# Interface edits in a nanobody against a cyclic nucleotide-binding domain protein

The target was a cyclic nucleotide-binding domain-containing protein from Pseudomonadota, possibly a single domain of it. Its site spanned helices and strands, with aliphatic and aromatic side chains lying alongside several charged ones.

Target sequence: MDMCKGQRIFRMGDEVAAVYRVLEGDVCLTRFSPEGAEIVLHRAREGDFFAEASLFGSRYHCDAICTRSGRCLQLPAAALRHCLANDPNFAMEWIATLSRNLRRQRAAQERLGLKSLRMRIIHYLVDHGKDGRVELNQPIIRWATELGASHEALYRTLAEMEQEGILQRQGQTLILLQRQPGSPV

Starting nanobody (VHH) sequence: QVQLVETGGGLVQAGGSLRLSCAASGRTAGLLLMAWFRQAPGTEREFVALILWDGNIEYADSVKGRFVISRDNDKNMAYLQMNSLKSEDTAIYYCGAGSGIFTLKLGEESNIDYWGQGTQVTVSS

Here is the predicted structure of the unmutated complex.
Amino acid sequence: MDMCKGQRIFRMGDEVAAVYRVLEGDVCLTRFSPEGAEIVLHRAREGDFFAEASLFGSRYHCDAICTRSGRCLQLPAAALRHCLANDPNFAMEWIATLSRNLRRQRAAQERLGLKSLRMRIIHYLVDHGKDGRVELNQPIIRWATELGASHEALYRTLAEMEQEGILQRQGQTLILLQRQPGSPV
Amino acid sequence: QVQLVETGGGLVQAGGSLRLSCAASGRTAGLLLMAWFRQAPGTEREFVALILWDGNIEYADSVKGRFVISRDNDKNMAYLQMNSLKSEDTAIYYCGAGSGIFTLKLGEESNIDYWGQGTQVTVSS
């Protein structure tokens, strides 16, 4: 099917009739918060499936909006379930697709957690320090708890920030060298 | 099992038209893709056109603007309207059907699970 920028492909609560694959263009999957803010859950690009998580559900759990005009493949949910039940090679390809999607989501979640933690570390050093210098008079595990992070995530993030030249560690002292870290790749 | 039967082939003069039909019977649920391929003597079978359940269409460059593929899901039929025929269009035309949707290029034989026996199209100069 052709899709135009701004077009809603489906809405949250609509009955699941199809799963989609982007052939050309971009699709954004969104949900509204209780306060009415639109939250981006996922972006589907050329070659990506979307709504695949709803294949065995009754209703879509998000909106799908075309953000760049193009084409998508509209796959009837009943036909997909039939292929999965009766074609082992099709089923294996579907499983491989889902596995790749899962790995991508895990990587994205990890990146967001680390980026957010960098910002919390910088804010801590600015708020509690003098000229970007803080004497850390508590165990790292307690500081990680205060920052809302795991001990392992804090150690990893500090090491990355030091390697990137954002901060320096000297014993129990942390020194902020750069207030706006670069975006990770 | 799915059976595909092509009809409408024959002899036609250059510049003429033919309409090929493909009837699918049997367990036709899950046929996401129907396609036409062709094979001239001494060549590999080549993609001509495909149509998906949702009406998405792809053509080989050599037939774009001259051939029109269509599909009737209720009758399990696919059609190939061939216009402005040239001698190089002479081939056996095969109907294919399948569920292969995972490749970037959909017009691959690996996406076809069932083949018809073919129908001869001969274009005389």

Numbering runs sequentially along each chain and follows no antibody scheme. All structures were computed, and every binding outcome is a prediction from a modelled interface, not a measurement. Each variant was compared with the template, the best design up to that point.

## Loop contacts across the helices and strands

The CDR3 edit Phe102Leu reduced predicted binding. In the template, the phenyl ring lay against the target's Phe49, Phe90, Glu93 and Trp94, whereas the variant could not be placed reliably. Leucine is hydrophobic but smaller and not flat, so it probably filled this aromatic patch less well.

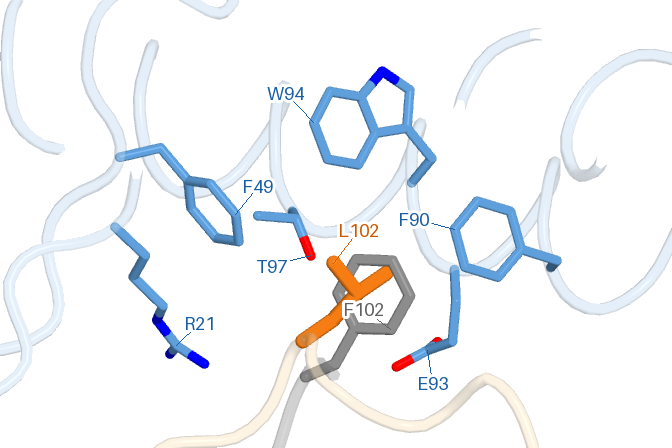
Phe102Leu near target Phe49, Phe90, Glu93 and Trp94, with the old side chain gray, the new one orange and target residues blue. Only one of the repeated predictions is pictured each time, with dashes for its possible hydrogen bonds; a bond that most other predictions lack is treated as absent in the text.

With Asn56Phe in CDR2, predicted binding was essentially unchanged, and the template was kept. A hydrogen bond to the backbone of target Cys72 gave way to packing against Leu23, Arg71 and Leu73, while binder Leu106 replaced Ile101 in contacting Leu73. The added nonpolar contact may have roughly offset the lost bond.

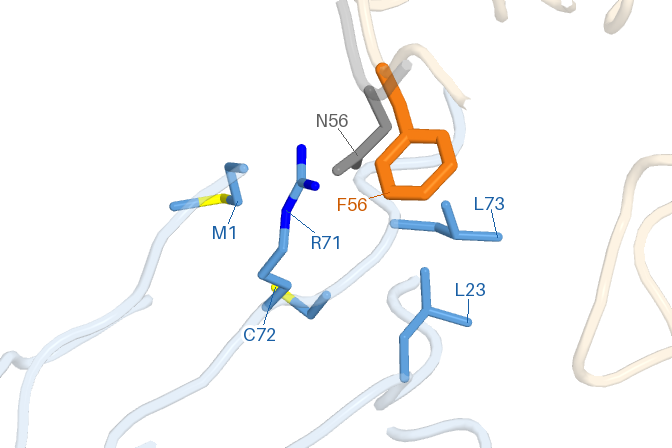
Asn56Phe with target Leu23, Arg71, Cys72 and Leu73.

The Ser99Leu variant, edited in CDR3, was predicted to bind more weakly. Serine had rested against target Phe90, and with leucine no dependable binding mode emerged. The larger side chain may have crowded the helix.

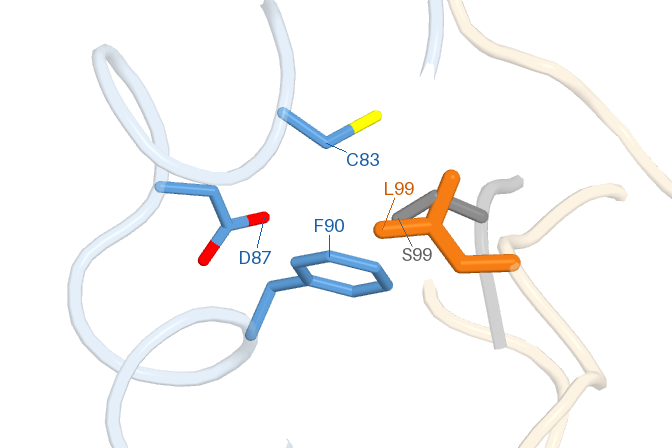
Ser99Leu with target Cys83, Asp87 and Phe90.

When Leu32Pro in CDR1 was combined with Trp53Leu in CDR2, the modelled interface deteriorated. Leu32 had contacted target Cys83 and Phe90, and Trp53 had leaned on target Pro76. The variant's position on the target was uncertain. Both edits reduced nonpolar bulk, but their effects could not be separated.

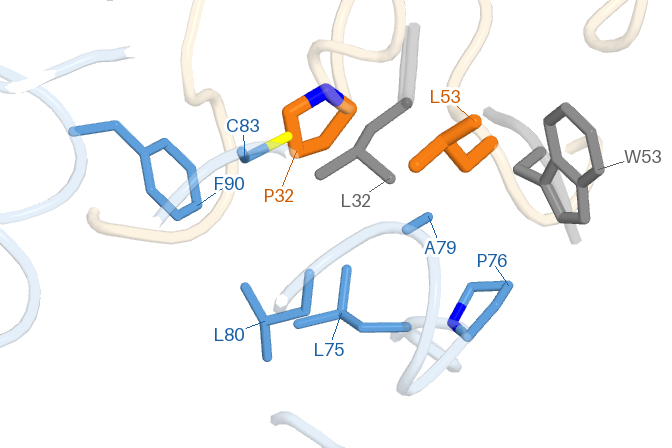
Leu32Pro and Trp53Leu with target Pro76, Ala79, Cys83 and Phe90.

Gly30Ser in CDR1 left computed binding about level and was not adopted. Glycine only grazed target Ala79, His82 and Cys83, and serine likewise grazed His82 and Cys83. This marginal position seemed to accept a small side chain without gaining from it.

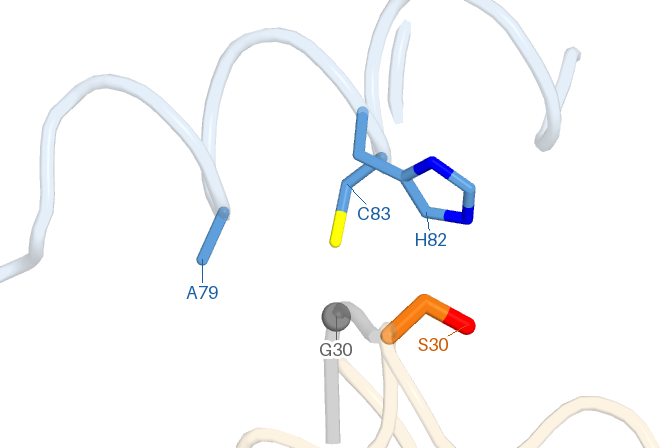
Gly30Ser with target Ala79, His82 and Cys83.

Computed binding went down with Asn56Glu in CDR2. Asparagine had hydrogen-bonded to the backbone of target Cys72, and the variant gave no trustworthy arrangement. Since phenylalanine had given up that bond at no evident cost, the negative charge, which is costly to bury, was a likelier cause than loss of the bond alone.

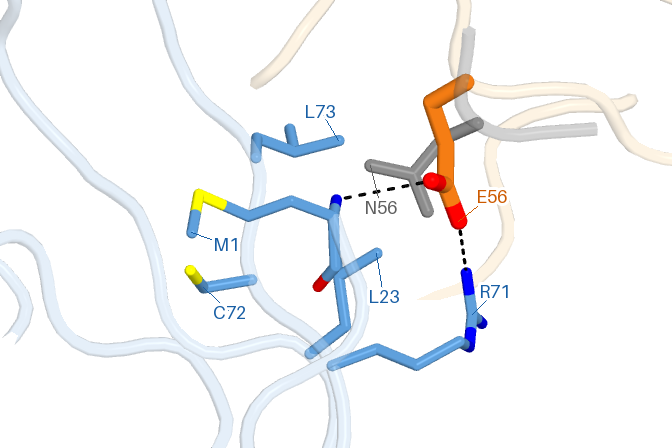
Asn56Glu with target Leu23, Arg71, Cys72 and Leu73.

A variant carrying Phe102Pro and Glu108Asp, both in CDR3, was predicted to bind worse. Its placement was unresolved. Glu108 had made no consistent target contact, whereas proline removed the ring facing target Phe49, Phe90 and Trp94 and restricted the backbone. Position 102 was thus the more plausible cause, although neither edit was isolated.

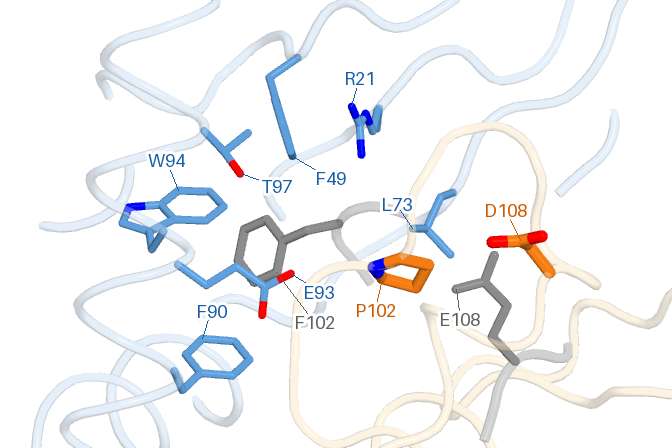
Phe102Pro and Glu108Asp with target Arg21, Phe49, Phe90 and Trp94.

Pairing Gly30Ser in CDR1 with Leu104Phe in CDR3 reduced predicted binding. Gly30 had skimmed the target helix around His82, and Leu104 had only brushed target Arg21 and Gly47. The variant could not be positioned with confidence. Gly30Ser alone had been neutral, which suggested that the bulkier ring, or the combination, was poorly accommodated.

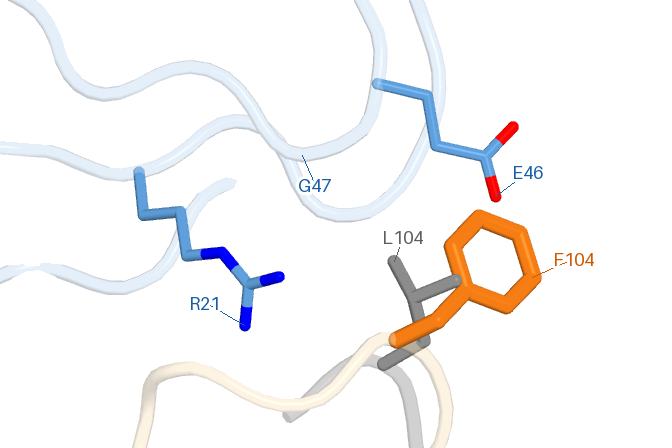
Leu104Phe with target Arg21, Glu46 and Gly47.

The modelled interface deteriorated with Leu32Tyr in CDR1. Leucine had fitted against target Cys83 and Phe90, and no reliable complex was obtained with tyrosine. A long, hydroxyl-tipped ring may have been too large or too polar for that spot. The starting design remained the template.

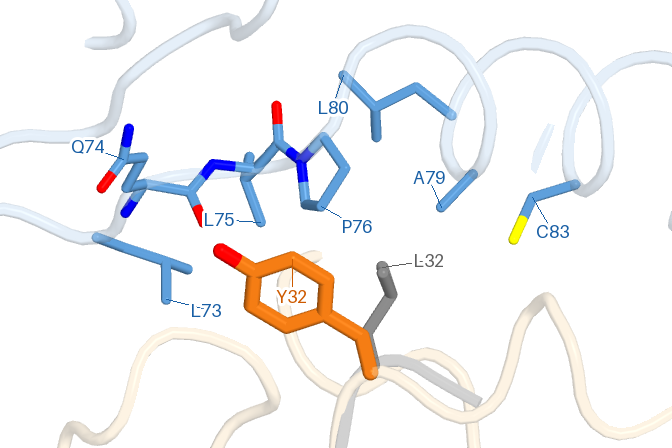
Leu32Tyr, with the variant laid onto the earlier design's pose, near target Leu75, Ala79, Leu80 and Cys83.

## The strand surface and its junction with the helix

The CDR2 edit Gly55Val improved predicted binding, and this variant became the template. Glycine had lacked any stable contact, whereas valine packed against target Gln74 and Pro76. Binder Leu32 and Trp53 also reached target Ala79, and binder Leu52 reached Leu75. In exchange, binder Asp54 lost its packing on target Gln74 and its hydrogen bond to that backbone, and binder Asn56 lost its bond to Cys72. The loop appeared to resettle, with nonpolar packing outweighing the lost polar contacts.

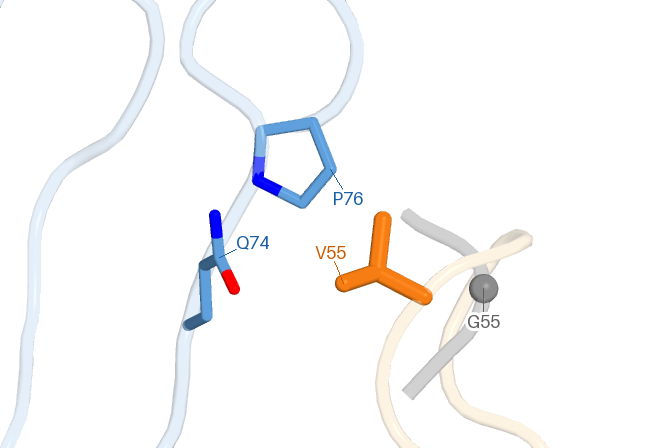
Gly55Val, with the old binder laid onto the new pose, near target Gln74 and Pro76.

Ile101Val in CDR3 made no appreciable difference to predicted binding, so isoleucine stayed. Valine kept the backbone hydrogen bond to target Arg21 and the packing on Leu75 and Phe90, but no longer reached Phe49. Binder Asn56 also lost contact with target Gln74. The retained interactions apparently mattered more than isoleucine's extra carbon.

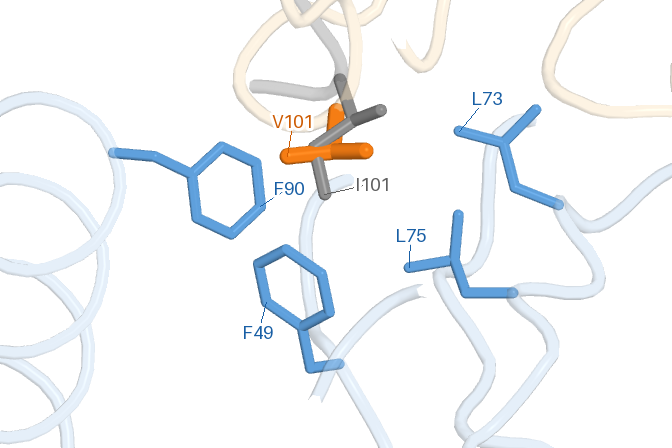
Ile101Val with target Phe49, Leu73, Leu75 and Phe90.

After Glu58Tyr in CDR2, computed binding stayed about the same, and the edit was not carried forward. A salt bridge to target Arg71 was replaced by glancing contacts with Met1, Leu23, Arg71, Cys72 and Leu73, and binder Asn56 again came away from target Gln74. Either the salt bridge contributed little or the ring's light contacts compensated.

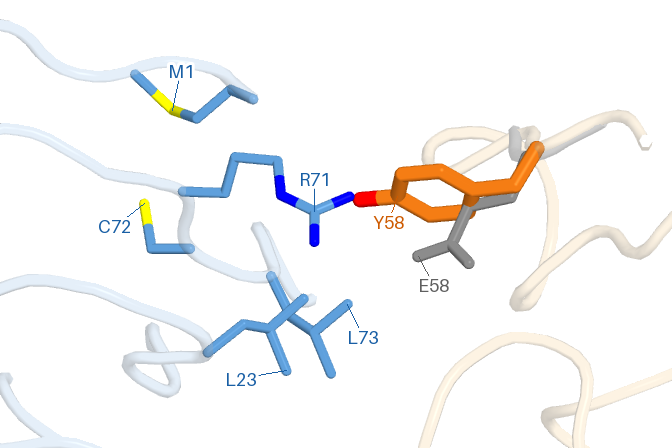
Glu58Tyr with target Met1, Leu23, Arg71 and Leu73.

The variant combining Leu32Pro in CDR1 with Trp53Phe in CDR2 was predicted to bind more tightly and became the template. Tryptophan had packed only against target Ala79, but phenylalanine lay across Leu75, Pro76, Ala79 and Cys83. Proline gave up Ala79 while keeping Cys83 and Phe90. Elsewhere, binder Ile101 gained target Trp94 and binder Leu104 gained Gly47, while binder Leu52 lost Leu75 and binder Phe102 lost Phe49.

A phenyl ring may have seated better than the larger indole while offering a flat face that leucine lacked. However, the earlier pairing of Leu32Pro with Trp53Leu had been made without Val55, and neither of the present edits was tested alone, so the gain belonged to the pair.

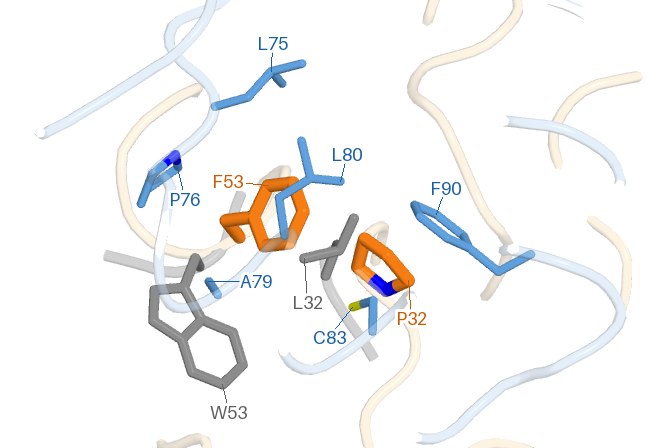
Trp53Phe and Leu32Pro with target Leu75, Pro76, Ala79, Cys83 and Phe90.

## The helical face

Together, the CDR3 edits Ser99Tyr and Ile101Thr lowered computed binding. Tyrosine kept contact with target Phe90 and added packing and a hydrogen bond with Asp87. Threonine preserved the backbone bond to target Arg21 and the contacts with Leu75 and Phe90 but lost Trp94, and binder Pro32 lost target Cys83. A hydroxyl in nonpolar surroundings at 101, extra bulk at 99, or both may have outweighed the new bond.

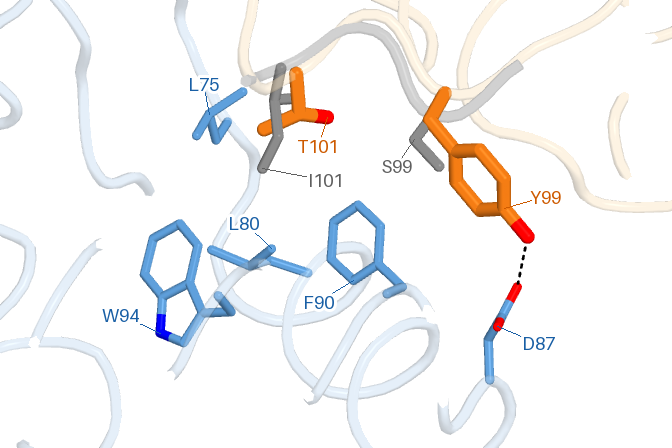
Ile101Thr and Ser99Tyr with target Leu75, Asp87, Phe90 and Trp94.

Predicted binding was effectively unchanged by Ala29Ser in CDR1, and alanine was retained. Although Ala29 had contacted target His82 in the starting design, it had no persistent partner in this template. Serine only skirted target His82 and Asn86, consistent with a position at the rim.

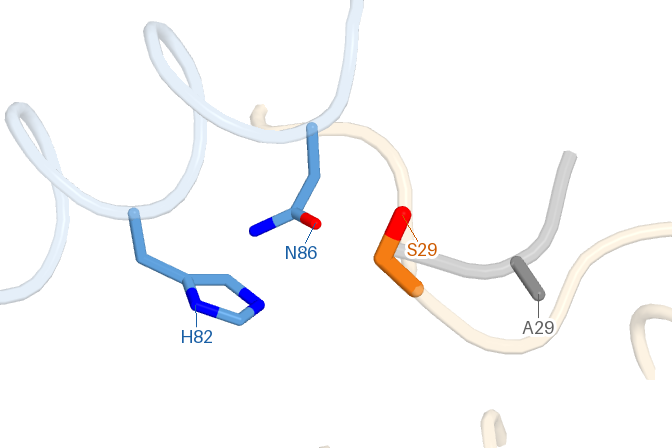
Ala29Ser, with the old binder laid onto the new pose, near target His82 and Asn86.

Phe102Leu, made in CDR3 of the current template, was predicted to weaken binding. Leucine maintained the backbone hydrogen bond to target Arg21 and the contact with Glu93, but lost Phe90 and Trp94. This agreed with the earlier result and supported the inference that the ring was needed to engage the target's aromatic residues.

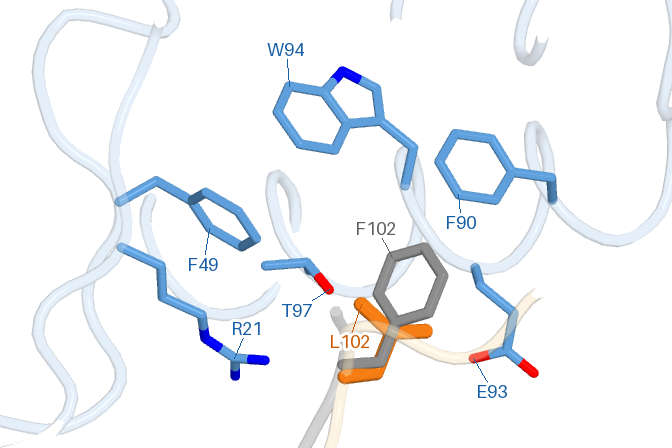
Phe102Leu with target Arg21, Phe90, Glu93 and Trp94.

## Around target Leu73

Leu106Ile in CDR3 left the modelled interface much as it was, and the template stood. Both isomers rested against target Leu73, so the position of the side-chain branch seemed unimportant here.

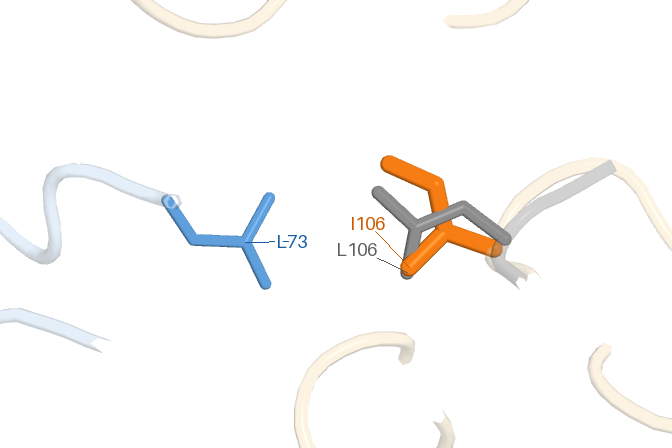
Leu106Ile with target Leu73.

With Leu52Ile in CDR2, the modelled interface improved, and the edit was kept. Leucine had packed against target Leu73, which isoleucine touched only lightly, while binder Leu106 gained contact with target Leu23. The contacts did not readily explain the gain. Branching nearer the backbone may have adjusted how the neighboring loops sat.

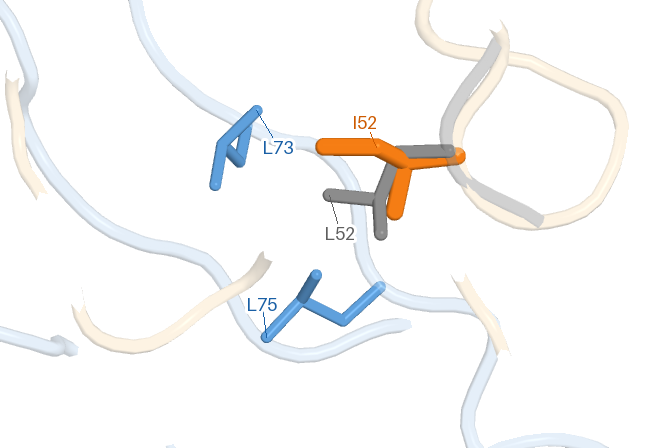
Leu52Ile with target Leu73 and Leu75.

## The interface as a whole

The best design carried Leu32Pro, Leu52Ile, Trp53Phe and Gly55Val. It was predicted to bind far better than the starting nanobody, although its interface was modelled with only moderate confidence.

Best design sequence: QVQLVETGGGLVQAGGSLRLSCAASGRTAGLPLMAWFRQAPGTEREFVALIIFDVNIEYADSVKGRFVISRDNDKNMAYLQMNSLKSEDTAIYYCGAGSGIFTLKLGEESNIDYWGQGTQVTVSS

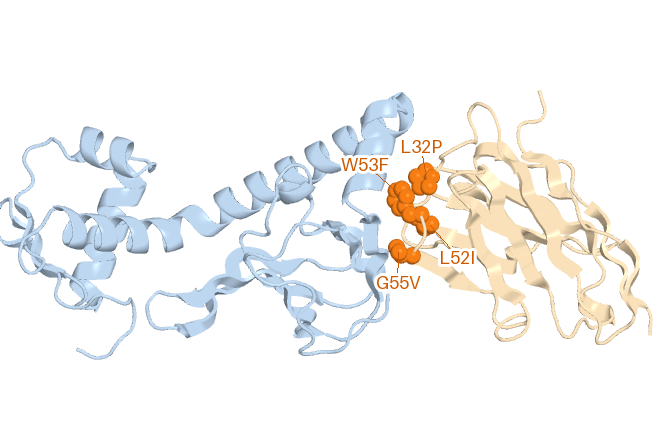
The whole final complex, with the target pale blue, the binder pale orange and the side chains that differ from the start as orange spheres.

The predictions favored a largely nonpolar interface of closely fitted side chains. In CDR3, this meant an aromatic ring at 102 against target Phe90 and Trp94, isoleucine or valine at 101 against Leu75 and Phe90, and a small residue at 99. The backbone of binder residues 101 to 103 hydrogen-bonded to target Arg21, and binder Leu104 and Leu106 covered target Leu23.

In the other loops, the predictions favored valine at 55 against target Gln74 and Pro76, isoleucine at 52, and phenylalanine at 53 paired with proline at 32 around target Cys83. Binder Asn56 and Glu58 supplied polar contacts to the strand, but each had been exchangeable for an aromatic residue, and serine at 29 or 30 made little difference.

The predictions argued against removing the ring at 102, placing glutamate at 56, or introducing tyrosine at 32 or leucine at 99. Leucine at 53, tyrosine at 99, threonine at 101 and phenylalanine at 104 were disfavored less certainly, having appeared only alongside other edits.